The target is a PA2169 family four-helix-bundle protein from Acidipila sp. EB88, possibly one domain of it: MAENIDHEKVKATLSKLVDVLKDSHKGFTELGKHIKDEPTRLFFLKETQERANFAGELENELHRLGVADVHQSGMVSGTLHRAWGELKANLGGGDHALLATAEQGEDVAKKAYKLALEEHLPADIRDVLTRQQTHIVASHDRVRDLRDAKVSS

The starting binder is an antibody Fv with a heavy and a light chain: VH: QVQLVQSGAEVKETGESLNISCKVSGNIFYRYDISWVRQMPGNGLEWMGRIALPYNYTNYRPSFQGHVTISADKSTSTAYLQWRSLKASDTAMYYCAREGTTTSSSGYVNIGFDIWGQGTMVTVSS VL: EIVMTQSPLTLPVTPGAPASISCRSSQSLLREFGPPRLDWYLQKPGQSPQLLIYLASIRASGVPDRFSGSGSGTDFTLKISRVEAEDVGVYYCMQGLVDFDFGQGTRLEIK

Structure prediction before any mutation:
């Protein structure tokens, strides 16, 4: 029984992940506009949709806890915005630079999910976060591999 | 198939306590959110509060906070709406309802109240 | 708390004619990602409410395609393309963004 669930901590954890997912959505959206390689661009489009879906799933969990308005307070820190904040500087650098930017953003997302899963969470929400984490890790690794393939060709 | 079966009609006097129930049959009870909805005679629907079972979390419309208690018993798959001291203005039909979900290609999507109980009429005389 | 305002409150309709019910919220029901959190319910005489439309425009299972929902932000509409006798009852919109709030209801009547 999850009698010791700290509801305020769960709300804070999920809110931070929603902000991370919104940043990833924005990042893939903007980088995808500049990707020249079509298979890579289609991959970014798919990731854009997946991050919006993930954010919606976590917002549904927050609604169950009486939270409707997810503020971005945790995402105004310099860490996550810095990773995607280099986005503008790299838009003209070709697909390798765009992929390097995406990899940095995805690495931040990976770390955020790892930290979130260290919290004491109800089993159902832990299952949701684990599924999302698995996807994000796979996405990160694919971005890295695509980046490295551009260098070696 | 999931059904919400409510306890029978109640006739009470002001100041008495009352506990009405909503038993969930079929699927997995502890994954649902159960809401209570009041309908006073001749009036519309009014959401009272909800228990989100995975979190053991209950929240109320402010006008009901402190007047009613929403709870659940996982072992019997039953949600409850309780009054310590009834008022004549508590005369109403009370529904329980499940907040549903469905699977999309990306995960779960919340559906509104997709399954309702049959209602429990509560009559409070002075 | 979000105030949900329906119009009209009573809607007499000739059988076979279209019907339209409006629902307005006191604040936007959109999230940054995802459709508006607006549902429609029908309570037929002597029955429990039943879900018709969720997320503003998606029909619930078993709901005929003559029912449709539309709208965004603060203004939403339920339409019935051809009203049948079985459609008589009270229609409620409900917001699901901040807990839940119902509209006051629209009584659909056959005239």
């Amino acid at each position: 029984m999850a009698e010791n669930i700290d509801h305020e901590k769960v709300k804070a954890t999920l809110s931070k992940l929603v902000d991370v997912l919104k940043d990833s959505h924005k990042g893939f959206t903007e980088l995808g506009k500049h990707i020249k390689d079509e298979p890579t661009r289609l991959f970014f489009l798919k990731e854009t949709q997946e991050r919006a879906n993930f954010a919606g799933e976590l917002e549904n969990e927050l609604h169950r806890l009486g939270v409707a308005d997810v503020h971005q307070s945790g995402m105004v820190s310099g860490t996550l915005h810095r990773a995607w904040g280099e986005l503008k500087a790299n838009l003209g650098g070709g697909d390798h630079a765009l992929l390097a930017t995406a990899e940095q953003g995805e690495d931040v997302a990976k770390k955020a999910y790892k930290l979130a899963l260290e919290e004491h969470l109800p089993a159902d929400i832990r299952d949701v976060l684990t599924r999302q984490q698995t996807h994000i890790v796979a996405s990160h690794d694919r971005v890295r591999d695509l980046r490295d393939a551009k260098v070696s060709s | 198939q999931v059904q919400l079966v409510q306890s029978g009609a109640e006739v009470k006097e002001t100041g008495e306590s009352l506990n009405i129930s909503c038993k969930v049959s079929g699927n997995i009870f502890y994954r649902y959110d159960i809401s209570w909805v009041r309908q006073m005679p001749g009036n519309g629907l009014e959401w009272m509060g909800r228990i989100a079972l995975p979190y053991n979390y209950t929240n109320y419309r402010p006008s009901f906070q402190g007047h009613v208690t929403i709870s659940a018993d996982k072992s019997t798959s039953t949600a409850y709406l309780q009054w310590r001291s009834l008022k004549a203005s508590d005369t109403a039909m009370y529904y329980c309802a499940r907040e549903g979900t469905t699977t999309s290609s990306s995960g779960y999507v919340n559906i509104g109240f997709d399954i309702w109980g049959q209602g429990t009429m509560v009559t409070v005389s002075s | 708390e979000i105030v949900m305002t329906q119009s009209p409150l009573t809607l007499p309709v000739t059988p076979g004619a279209p019907a339209s019910i409006s629902c307005r919220s006191s604040q936007s029901l959109l999230r940054e990602f995802g459709p508006p959190r607006l549902d429609w319910y029908l309570q037929k005489p002597g029955q429990s409410p039943q879900l018709l439309i969720y997320l503003a425009s998606i029909r619930a299972s078993g709901v005929p395609d003559r029912f449709s929902g539309s709208g965004s932000g603060t203004d939403f509409t339920l339409k019935i393309s051809r009203v049948e006798a079985e459609d008589v009852g009270v229609y409620y919109c409900m917001q699901g963004l901040v807990d839940f709030d119902f509209g006051q209801g629209t009584r659909l009547e056959i005239k």

Residues are numbered sequentially along each chain, not by an antibody scheme. All structures and binding outcomes here are computational predictions, not measurements.

The site is mostly helical and centers on the target's stretch from A52 to A68. Heavy CDR-H1 and CDR-H2 gather around target R64, with CDR-H2 reaching on to target H7, L65, P122 and I125. CDR-H3 lies along target N53, E57 and N60. Light CDR-L1 meets target K22, H25, A52, A55 and E59, while CDR-L3 meets target H63 and A68.

Each round mutates the best design so far, called the reference, and is compared with it.

## Round 1: heavy N56S

Heavy N56, in CDR-H2, only grazes target H7. What does a shorter polar side chain do here?

Result: The mutation is predicted to weaken binding, and the starting design remains the reference. S56 makes no stable target contact. Neighboring heavy Y55 gains packing on target D124 but loses its backbone hydrogen bond to target H7, and heavy G107 loses its own to target E57. The asparagine may help position the loop despite touching so little.

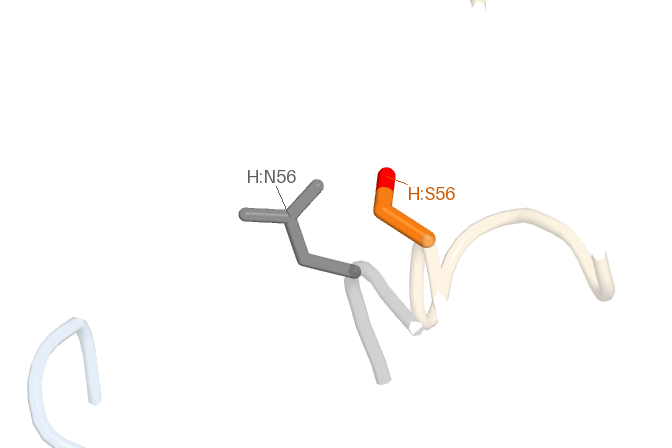
Heavy N56S, with the old side chain gray and the new one orange; target residues, blue in these close-ups, are too distant to be drawn here. Throughout, dashed lines are the polar contacts of just the one model drawn; the text follows the consensus of the predictions, so the two can differ.

## Round 2: light L97R

Light L97, in CDR-L3, brushes target H63 and A68. How does a long, positive side chain compare?

Result: Predicted affinity is about the same, so the mutation is not kept. R97 forms a salt bridge with target D69, while heavy G107 loses its backbone hydrogen bond to target E57. A salt bridge at the edge of an interface may gain little, since water already solvates both charges well.

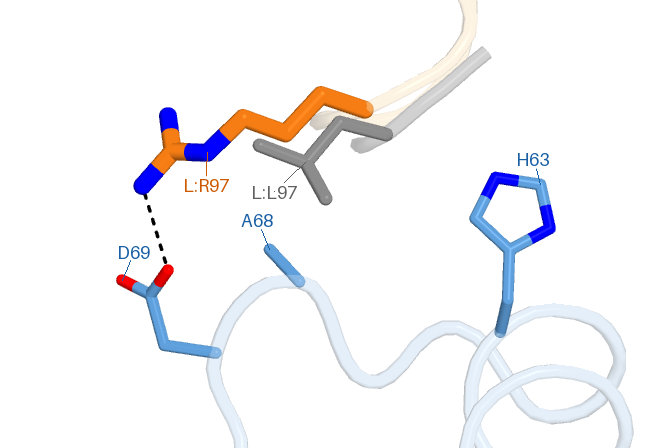
Light L97R with target H63, A68 and D69.

## Round 3: heavy R31Q + Y55H

Heavy R31, in CDR-H1, has only marginal contact with target R64 and D124. Heavy Y55, in CDR-H2, packs against target R64, L65, P122 and I125, and hydrogen-bonds to target E61 and, through its backbone, H7. What happens when the first loses its charge and the second takes a smaller ring?

Result: The pair is predicted to impair binding severely and is discarded. The variant has no reliable modelled pose. Histidine probably cannot match tyrosine's reach and nonpolar surface, but this round cannot separate the two mutations.

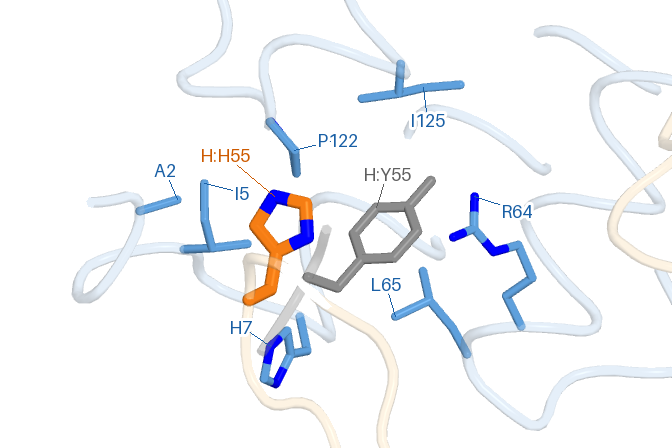
Heavy Y55H laid onto the reference pose, with target A2, I5, H7, R64, L65, P122 and I125.

## Round 4: light R31G

Light R31, in CDR-L1, lies against target E59, forms a salt bridge with it and hydrogen-bonds to target N60. What follows from removing the side chain?

Result: Predicted affinity is far lower, with no dependable pose, and the reference stands. Glycine can make none of those side-chain contacts. It may also loosen the loop that carries light E32 and F33 to the target.

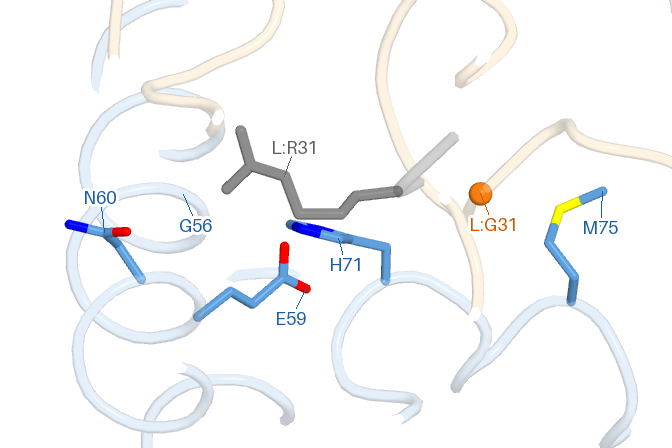
Light R31G with target G56, E59, N60, H71 and M75.

## Round 5: heavy Y55R

Heavy Y55 sits between the target's nonpolar L65, P122 and I125 and its charged E61 and R64. How does arginine fare in this mixed setting?

Result: This mutation is predicted to be very harmful and is dropped. No convincing pose emerges. Arginine could in principle pair with target E61, but it likely replaces the ring's packing poorly and brings a positive charge close to target R64.

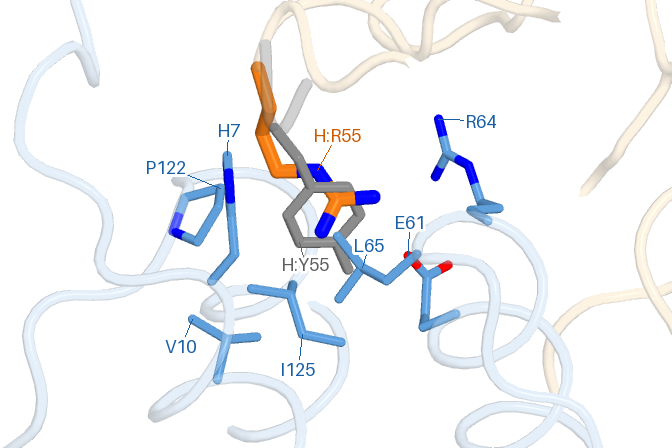
Heavy Y55R laid onto the reference pose, with target H7, V10, E61, R64, L65, P122 and I125.

## Round 6: heavy Y55R + light F100D

Heavy Y55, with its packing around target L65 and its bond to target E61, again becomes arginine. Light F100, in CDR-L3, rests against target H63 and becomes aspartate. What do the two do together?

Result: They are predicted to weaken binding greatly, again without a reliable pose, and neither is kept. Heavy Y55R has a large effect alone, so all this shows about light F100D is that it provides no rescue.

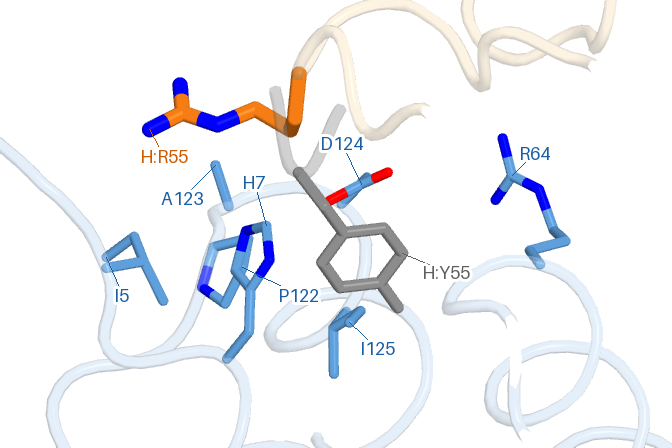
Heavy Y55R with target I5, H7, R64, P122, A123, D124 and I125.

## Round 7: light F33Y

Light F33, in CDR-L1, nestles against target K22, H25, A52 and A55. What is the effect of adding a hydroxyl to its ring?

Result: Predicted affinity falls sharply, and the variant cannot be placed with confidence. The reference is unchanged. The two target alanines suggest a close-fitting, nonpolar seat, where a hydroxyl may clash or be buried without a partner.

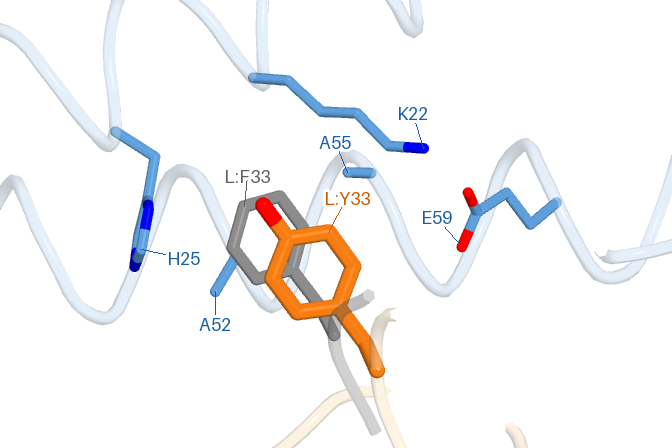
Light F33Y with target K22, H25, A52, A55 and E59.

## Round 8: heavy Y108R

Heavy Y108, in CDR-H3, makes only glancing contact with target E57 and N60. What does exchanging its ring for a positive charge do?

Result: The mutation is predicted to strengthen binding, and this variant becomes the reference. R108 forms a salt bridge with target E61 and a backbone hydrogen bond to target E57, while heavy G107 loses its bond to that residue. The acidic surroundings probably suit arginine well enough to outweigh its closeness to the like-charged target R64.

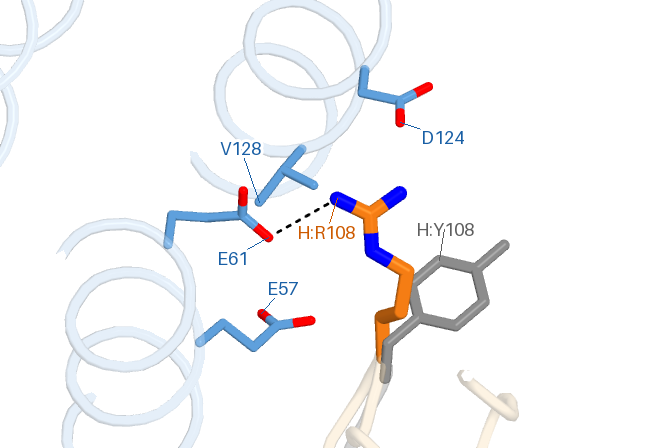
Heavy Y108R with target E57, E61, D124 and V128.

## Round 9: heavy P54I + T101L

Heavy P54, in CDR-H2, leans on target R64. Heavy T101, in CDR-H3, has no stable target contact. How do two larger hydrophobic side chains change things?

Result: Predicted affinity is higher, and both mutations join heavy Y108R in the reference. I54 packs against target P122, D124 and I125, while L101 still makes no lasting contact.

Elsewhere, heavy Y57 gains packing on target G66, and heavy V109 and N110 add contacts with target N60. Heavy R50 and Y55 stop packing on target R64, as does heavy S106 on target N53. Better coverage of the target's P122 and I125 patch is a plausible cause, but neither mutation is tested alone, and L101 could act by shaping its loop.

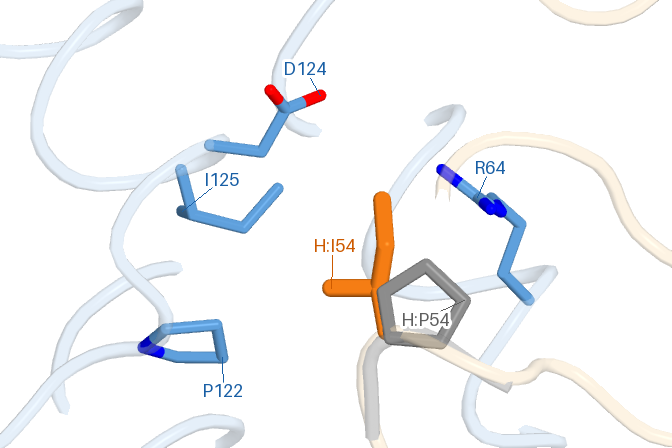
Heavy P54I with target R64, P122, D124 and I125.

## Round 10: heavy Y55E

In this reference, heavy Y55 packs against target L65, P122 and I125 and hydrogen-bonds to target H7 and E61. How does a negative charge fare here?

Result: Glutamate is predicted to impair binding greatly, gives no trustworthy pose and is not adopted. It would put a charge against nonpolar residues and near the acidic target E61. Since both charges are disfavored, the position probably calls for tyrosine's large, neutral ring.

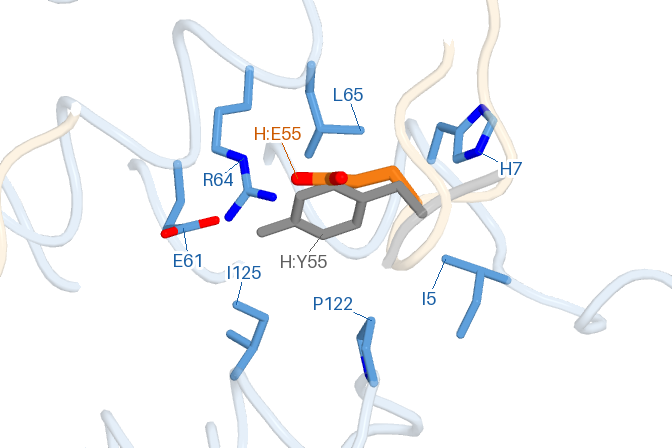
Heavy Y55E laid onto the reference pose, with target I5, H7, E61, R64, L65, P122 and I125.

## Round 11: heavy G107L + light F33D

Heavy G107, in CDR-H3, now just skims target E57. Light F33 lies against target K22, H25, A52 and A55. What comes of adding bulk at the first and an acid at the second?

Result: The combination is predicted to be very harmful, with no reliable pose, so the reference holds. Aspartate would give up the ring's nonpolar packing, and leucine might distort a turn that relies on glycine. Either or both could be responsible.

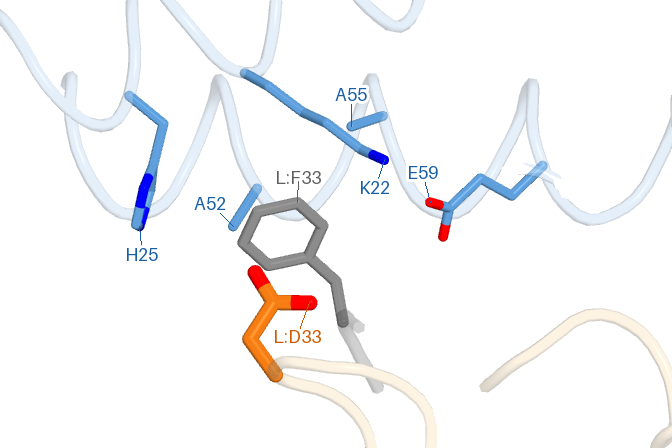
Light F33D laid onto the reference pose, with target K22, H25, A52, A55 and E59.

## Round 12: heavy Y57F

Heavy Y57, in CDR-H2, packs against target H7, L65 and G66 and hydrogen-bonds to the backbone of L65. What happens without its hydroxyl?

Result: The change is predicted to be harmless but no real gain, so tyrosine stays. F57 loses the hydrogen bond and keeps the packing on all three target residues. The ring seems to supply most of this position's contribution.

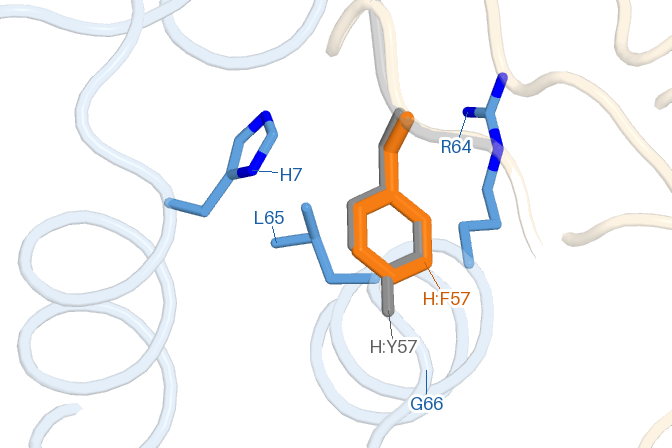
Heavy Y57F with target H7, R64, L65 and G66.

## Round 13: heavy Y57N + light F33I

Heavy Y57 covers target H7, L65 and G66, and light F33 covers target K22, H25, A52 and A55. How do smaller side chains, one polar and one nonpolar, compare with these rings?

Result: Predicted affinity is much lower, and neither mutation is carried forward. The pose shifts. Light I33 meets the same four target residues, but heavy N57 only grazes target R64, L65 and G66.

Heavy I54 loses contact with target I125, heavy V109 with target N60, and heavy Y55 loses its backbone bond to target H7. New packing on target H63 and R64 apparently does not compensate. Losing the ring at heavy 57 may unseat CDR-H2, though a poorer fit by isoleucine could also contribute.

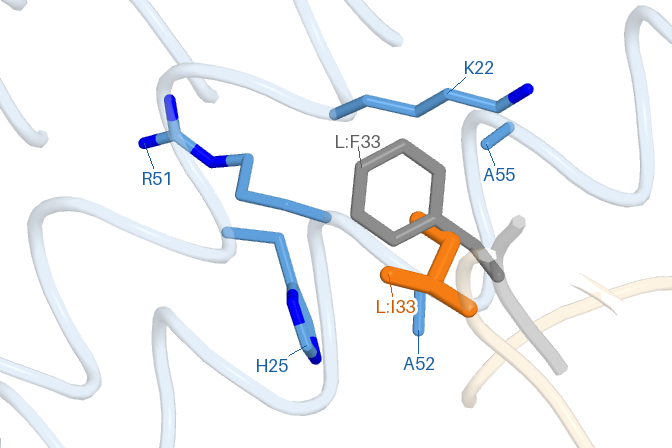
Light F33I, with the old binder laid onto the new pose, beside target K22, H25, R51, A52 and A55.

## Round 14: light L97T

In this reference, light L97 makes a backbone hydrogen bond to target H63. What does a shorter, branched, polar side chain do?

Result: Threonine is predicted to improve binding and enters the reference. T97 packs against target H63. Heavy A52 and Y55 gain packing on target R64, and heavy R108 on target D124. Meanwhile light R31 loses its hydrogen bonds to target N60 and H63 and its packing on H63. A compact residue may let the binder settle differently, but these mixed changes do not clearly explain the gain.

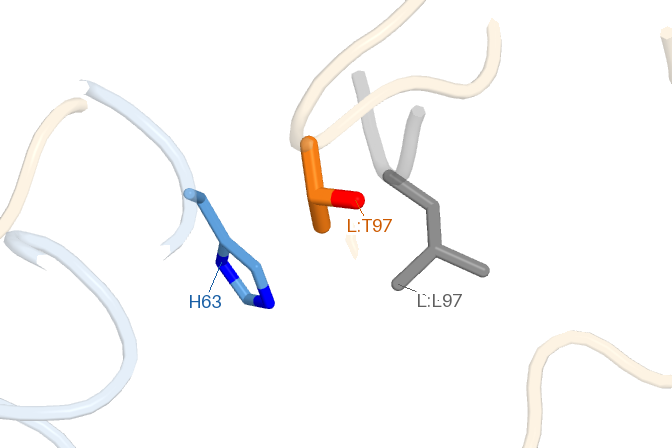
Light L97T with target H63.

## The final design

The best design overall carries heavy P54I + T101L + Y108R and light L97T. Its modelled interface is confident, and its predicted affinity is far higher than that of the start.

Its sequence is: VH: QVQLVQSGAEVKETGESLNISCKVSGNIFYRYDISWVRQMPGNGLEWMGRIALIYNYTNYRPSFQGHVTISADKSTSTAYLQWRSLKASDTAMYYCAREGLTTSSSGRVNIGFDIWGQGTMVTVSS VL: EIVMTQSPLTLPVTPGAPASISCRSSQSLLREFGPPRLDWYLQKPGQSPQLLIYLASIRASGVPDRFSGSGSGTDFTLKISRVEAEDVGVYYCMQGTVDFDFGQGTRLEIK

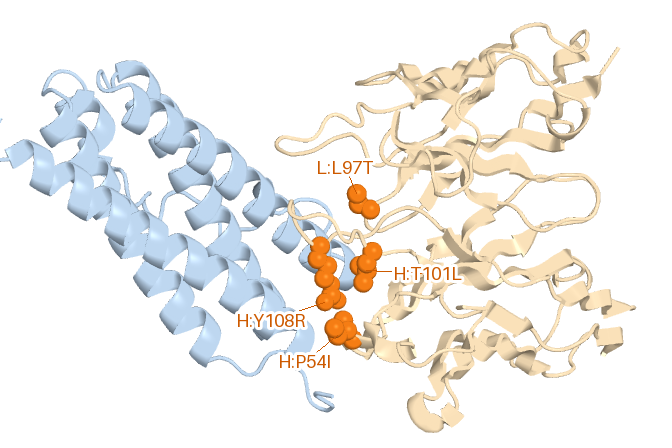
The whole final complex, with the target pale blue, the binder pale orange and the side chains that differ from the start as orange spheres.

## What this target wants

The predictions favor aromatic packing at two separate spots. Heavy 55 needs tyrosine, among the residues tried, to cover target L65, P122 and I125 and bond to target E61. Light 33 does best with phenylalanine against target K22, H25, A52 and A55. Heavy 57 accepts either ring over target H7, L65 and G66. Isoleucine at heavy 54 extends the nonpolar coverage, although its predicted benefit is seen only together with heavy T101L.

Charge is favored where it meets a complementary patch. Arginine at heavy 108 suits target E57, E61 and D124, and in the final model its salt bridge is with D124. Heavy D33 pairs with target R64 and light E32 with target K22, though neither is tested by mutation. Beside target H63, light 97 favors compact threonine, while arginine offers no advantage there.

The predictions argue against a charge at heavy 55, an added hydroxyl at light 33 and serine at heavy 56. They also disfavor glycine at light 31, even though that arginine is not among the final design's main contacts. Replacing the rings at heavy 57 and light 33 with smaller residues looks risky too, but that evidence comes only from paired mutations.